# Changing a minibinder against prefoldin subunit alpha

The starting design is a 94-residue minibinder that sits along a strand edge and a neighbouring helix of its target, prefoldin subunit alpha from Ignisphaera. All structures and outcomes here are computed predictions, not laboratory measurements.

Target sequence: MSSEKTRLEEAIQQLLAQLDELREAIRVVQARSLALSSEIQEIRMAYETLSNIQKLAHREVLASLDRNGYVFTKAQLLVTDEAIVRIGKEYYAALPIDKAKSILTDYEKDLTEELRETESELRKLTELYNQVQKRIQEYATSLQRLEEGLKSSR

Starting binder: GGLIHLDIELFDAGGNQLDVPADAASVDVPADASDDEKKEAVGALVRAAVRFLASPSSLTKADERTIFERLLAAFPGMLGVPATDEDVRRQFNQ

The binder's Glu9, Phe11 and Ala13 make backbone hydrogen bonds with target Ala94, Tyr92 and Glu90, while its Leu18, Leu53 and Leu59 gather around target Tyr91. Its second helix lays Ile67, Arg70 and Leu71 against target Ile87, then continues past target Leu95 and Pro96.

Each mutant is made from, and compared with, the best design so far, called the template. All changes are in the binder.

## Serine 57 and aspartate 63 to tryptophan, isoleucine 67 to glutamate, arginine 70 to leucine

How do these changes affect affinity for the target?

Result: They probably lower it sharply, and no reliable binding pose emerges. In the template, Ser57 grazes target Tyr91, Asp63 meets target Lys89, and Ile67 and Arg70 cover target Ile87. Placing a charge on that nonpolar patch could be costly, but no single change can be blamed.

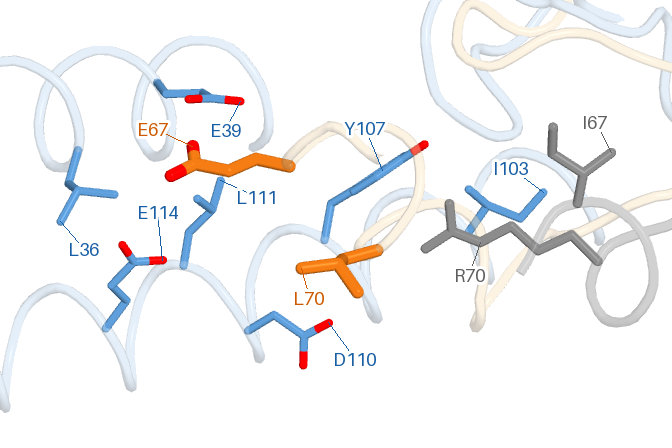
Arginine 70 to leucine and isoleucine 67 to glutamate, overlaid on the template's pose, with old side chains gray, new ones orange and target residues, including Ile103, Tyr107 and Asp110, blue. These views use one predicted model apiece and draw its polar contacts as dashes; a bond that most other predictions lack is treated as absent in the text.

## Arginine 70 to tyrosine

Does this change make the design a weaker binder?

Result: Yes, it is predicted to be far weaker, with no dependable pose. Arg70 lies against target Ile87, Ile103 and Tyr107 and hydrogen-bonds to Tyr107 and the Ile87 backbone. A rigid, neutral ring presumably cannot reproduce arginine's combination of flexible reach and hydrogen-bond donors.

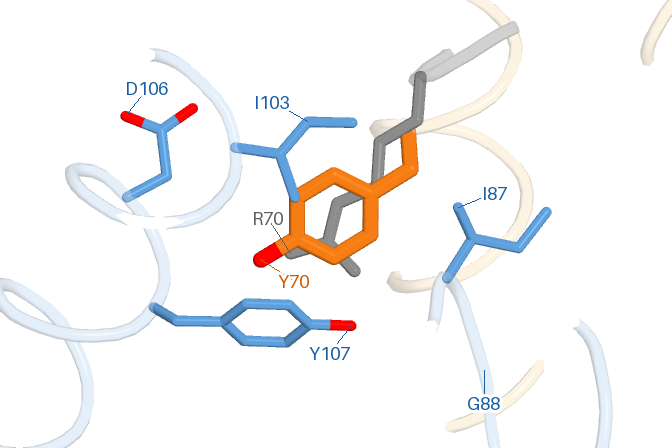
Arginine 70 to tyrosine, beside target Ile87, Ile103, Asp106 and Tyr107.

## Proline 56 to arginine

True or false: with this change, the mutant no longer binds as well as the template.

Result: False; it is predicted to bind better and becomes the template. Pro56, in the first helix, has no consistent target contact. Arg56 only brushes target Tyr91, and binder Ala74 loses its contact with target Leu95, so the contacts do not explain the gain.

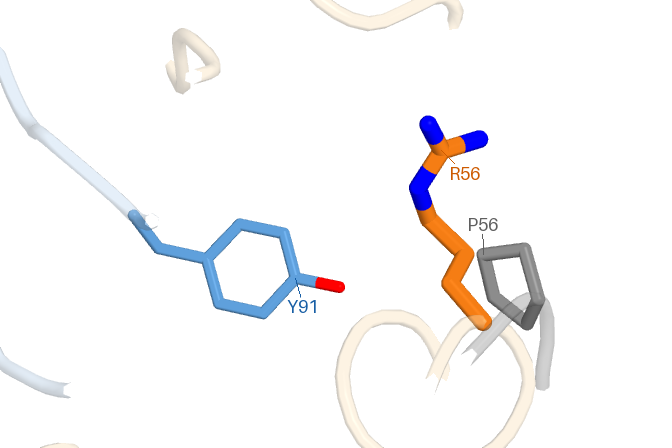
Proline 56 to arginine, near target Tyr91.

## Isoleucine 67 to arginine, arginine 70 to methionine, alanine 73 to tyrosine, phenylalanine 75 to isoleucine

How do these second-helix changes alter the interaction?

Result: The predicted interaction is greatly diminished, and the binder cannot be placed with confidence. Ile67 normally rests on target Ile87 and Gly88, while Ala73 and Phe75 lightly touch target Lys99 and Leu95. Methionine cannot donate Arg70's hydrogen bonds, which is one plausible cause among several.

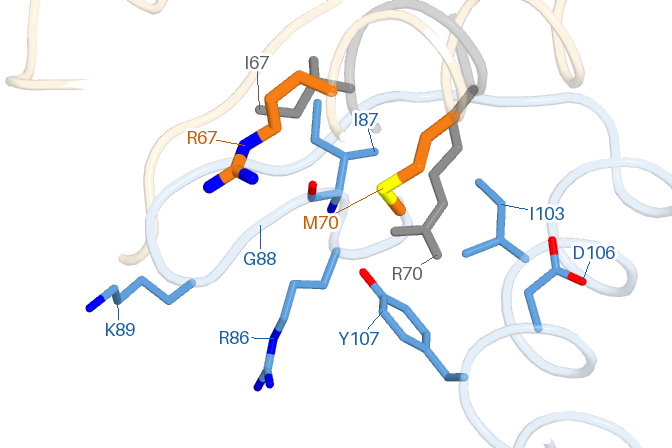
Arginine 70 to methionine and isoleucine 67 to arginine, near target Ile87, Gly88, Ile103 and Tyr107.

## Alanine 13 to glutamine, leucine 18 to serine, leucine 53 to phenylalanine, alanine 74 to serine

How does this mutant compare with the template?

Result: It probably underperforms by a wide margin, with no convincing pose. In the template, Leu18 and Leu53 flank target Tyr91, Ala13 bonds to the backbone of target Glu90, and Ala74 meets target Lys99. Shrinking one leucine and enlarging the other may spoil the tyrosine's nonpolar seat, though neither change is tested alone.

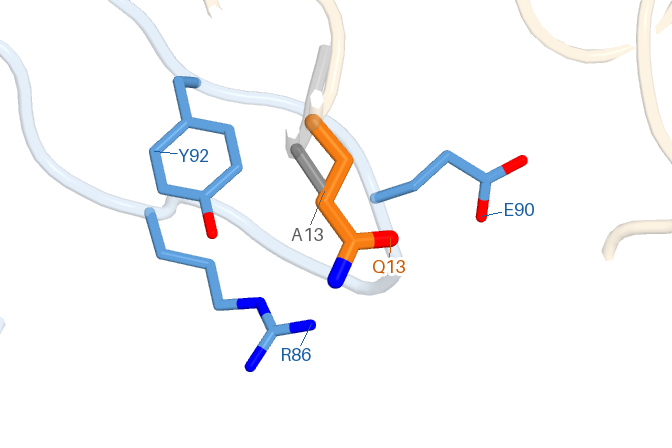
Alanine 13 to glutamine, near target Arg86, Glu90 and Tyr92.

## Glutamine 91 to leucine

What does this change do to affinity?

Result: It probably leaves it about the same, so the template stays. Binder position 91, in the third helix, makes no lasting target contact with either side chain. Binder Met78 slips off target Pro96, at no apparent cost.

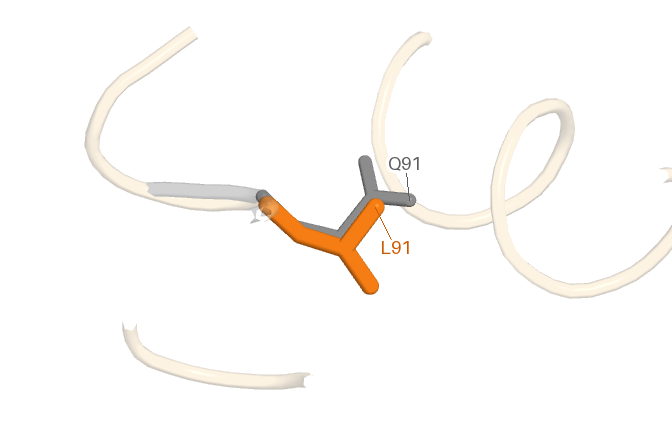
Glutamine 91 to leucine, with no target residue close enough to draw.

## Aspartate 63 to glutamate

Does this change weaken binding?

Result: No, predicted binding is essentially unchanged, and the change is not kept. Asp63, in the second helix, rests against target Lys89, which Glu63 only skims. Both are negatively charged, and close packing here seems to matter little.

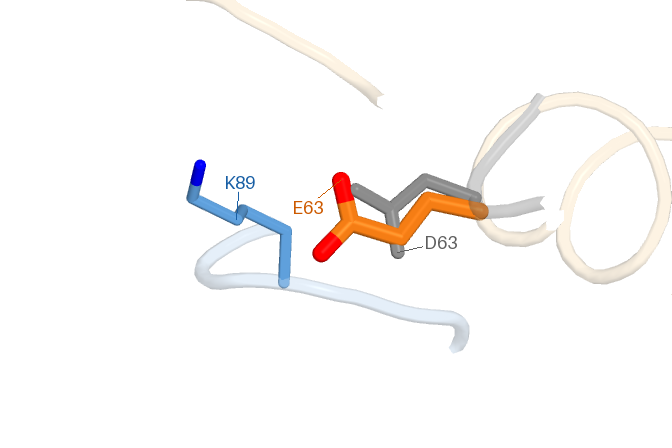
Aspartate 63 to glutamate, beside target Lys89.

## Phenylalanine 11 to valine, arginine 56 to isoleucine, aspartate 63 to tryptophan, arginine 70 to tyrosine

True or false: this mutant binds less well than the template.

Result: True, it is expected to bind far less well, and its pose is uncertain. It gives up the Phe11 ring on target Ile84 and Tyr92, along with the charged side chains near target Tyr91 and Lys89. Arginine 70 to tyrosine is already very damaging alone and may be enough to account for the drop.

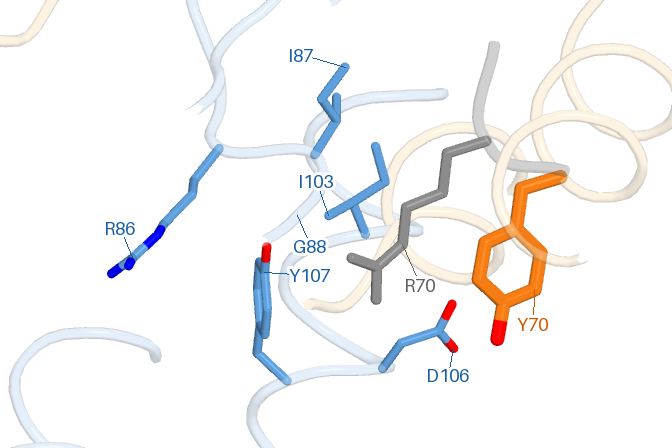
Arginine 70 to tyrosine, overlaid on the template's pose near target Ile87, Ile103 and Tyr107.

## Glutamate 9 to leucine, leucine 53 to valine, isoleucine 67 to leucine, alanine 74 to isoleucine

What happens to the interaction with these changes?

Result: The modelled interaction is severely diminished, leaving no trustworthy pose. The original residues contact target Ala94, Tyr91, Ile87 and Lys99, respectively. Every replacement is hydrophobic, which suggests that greasiness is no substitute for shape, although the individual effects cannot be separated.

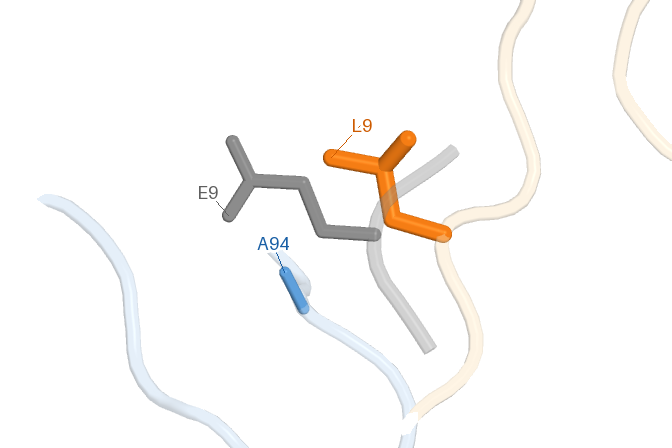
Glutamate 9 to leucine, beside target Ala94.

## Leucine 10 to tyrosine, alanine 13 to glutamine, leucine 53 to proline, phenylalanine 75 to leucine

How does this combination fare against the template?

Result: It probably underperforms and is set aside. Tyr10 keeps target Ala93 and adds Ile87, Gln13 adds target Tyr92, Pro53 stays on target Tyr91 with a backbone hydrogen bond, and Leu75 grazes target Leu95 as before.

Elsewhere, gains include a salt bridge from Arg70 to target Asp110, but binder Glu9, Phe11 and Arg70 lose their packing against target Ala94, Tyr92 and Ile103. Those losses may outweigh the gains, or proline may strain the first helix.

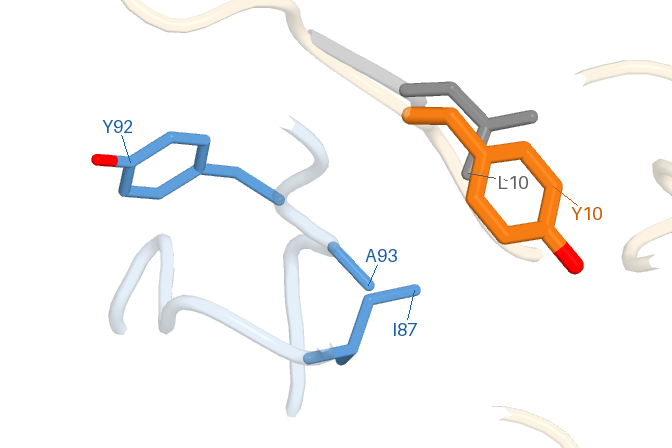
Leucine 10 to tyrosine, near target Ile87, Tyr92 and Ala93.

## Proline 76 to leucine

How does this change affect affinity?

Result: It probably raises it, and this mutant becomes the template. Neither residue steadily touches the target, but Arg70 gains a salt bridge to target Asp110, and Ala74 returns to target Leu95. Proline lacks the backbone hydrogen-bond donor that helices use, so leucine may let the second helix settle more favorably.

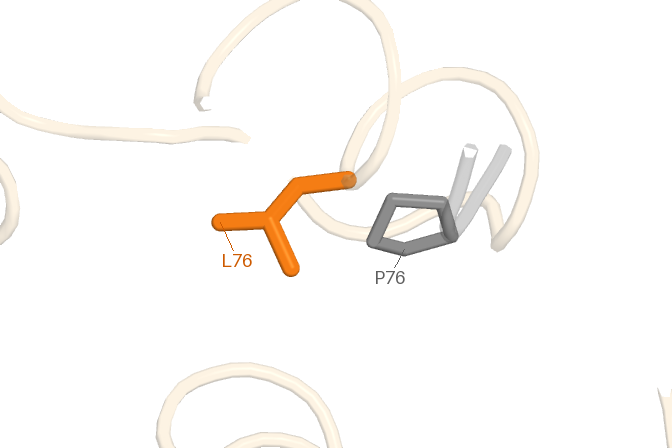
Proline 76 to leucine, with no target residue near enough to show.

## Phenylalanine 11 to methionine, leucine 53 to tryptophan, arginine 70 to asparagine, alanine 74 to glutamate

Is this mutant a weaker binder?

Result: Yes, it is computed to be much weaker, without a credible pose. Short, neutral asparagine cannot keep Arg70's salt bridge. The mutant also removes the ring on target Ile84, adds bulk at target Tyr91 and puts a charge by target Leu95, and any of these could contribute.

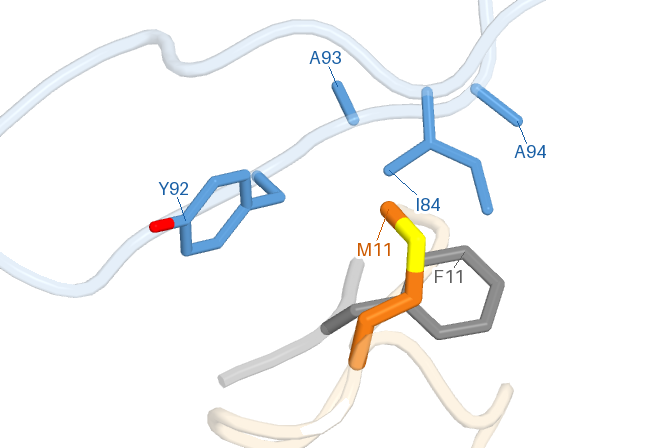
Phenylalanine 11 to methionine, near target Ile84, Tyr92, Ala93 and Ala94.

## Lysine 61 to arginine

True or false: with this change, binding falls short of the template's.

Result: False; it is predicted to bind about as well, and the template stays. The change preserves a positive charge at a second-helix position where neither side chain holds a target contact.

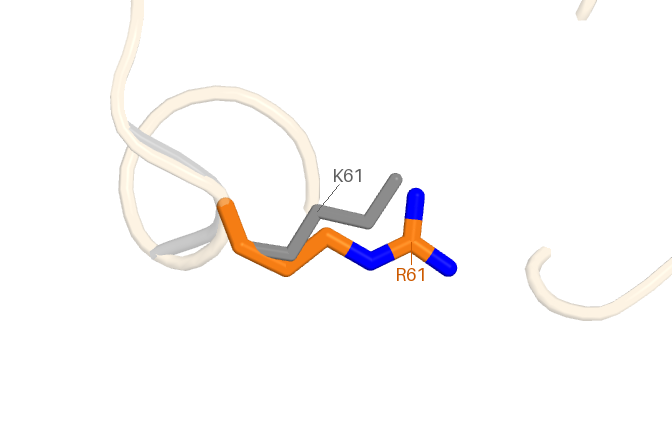
Lysine 61 to arginine, with no target residue within drawing range.

## Glycine 14 to aspartate

How does this change alter the interaction?

Result: It leaves the predicted interaction roughly unaltered and is not adopted here. Neither residue steadily engages the target, and this loop apparently tolerates an added side chain and charge.

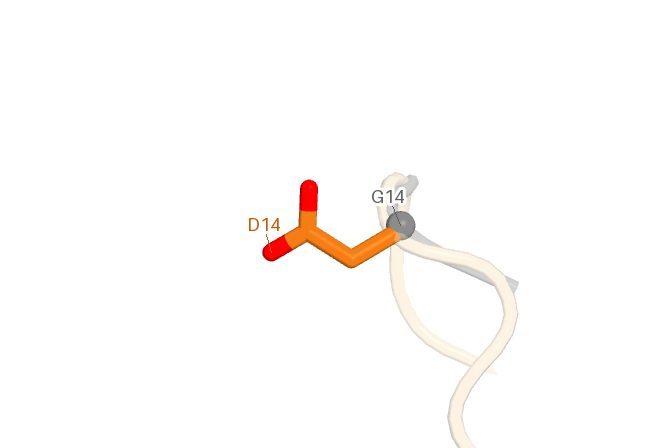
Glycine 14 to aspartate, with no target residue close enough to appear.

## Phenylalanine 11 to tryptophan, glycine 14 to aspartate, lysine 61 and glutamate 69 to arginine

How does this mutant measure up to the template?

Result: It probably outperforms it, and all four changes are kept. Glu69 has no stable target contact, whereas Arg69 forms salt bridges with target Asp106 and Asp110. Arg70 also gains a bridge to Asp106, while losing its hydrogen bond to target Tyr107. Trp11 keeps the contact with target Ile84 and the backbone bond to target Tyr92, but no longer packs against that tyrosine. Binder Glu9 is no longer close to the like-charged target Glu82.

The changes at 14 and 61 make little difference alone, which points toward positions 11 and 69. Reversing a negative charge opposite an acidic patch is an appealing explanation, but no mutant isolates it.

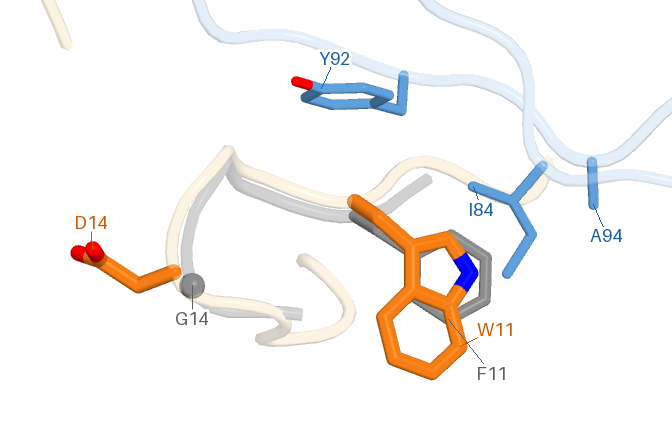
Phenylalanine 11 to tryptophan and glycine 14 to aspartate, with target Ile84, Tyr92 and Ala94.

## What this target wants from a binder

That last mutant is the best overall and is predicted to bind far better than the start. It carries Trp11, Asp14, Arg56, Arg61, Arg69 and Leu76, and its interface is modelled with confidence.

Final binder: GGLIHLDIELWDADGNQLDVPADAASVDVPADASDDEKKEAVGALVRAAVRFLASRSSLTRADERTIFRRLLAAFLGMLGVPATDEDVRRQFNQ

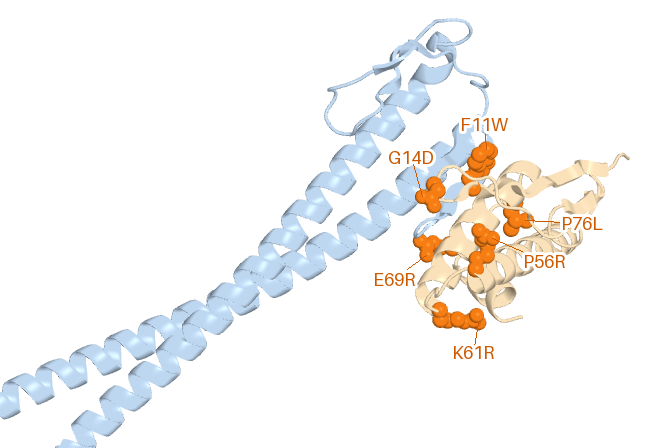
The final complex, with the target pale blue, the binder pale orange and side chains that differ from the start as orange spheres.

The predictions favor backbone pairing from binder positions 9, 11 and 13 to the target's strand edge, with an aromatic side chain at 11 over target Ile84. They also favor keeping leucines 18, 53 and 59 around target Tyr91, and Ile67 and Leu71 on target Ile87, though this rests on modelled contacts and combined changes.

Opposite target Asp106 and Asp110, they favor positive charge at binder positions 69 and 70. Arg70 has the clearest support, since it combines packing, hydrogen bonding and salt bridges, and every mutant that replaces it ranks far lower. Replacing the prolines at 56 and 76 with arginine and leucine also helps, perhaps indirectly.

The predictions argue against giving up Arg70, and against reshaping several of the nonpolar contacts at once, even with other hydrophobic residues.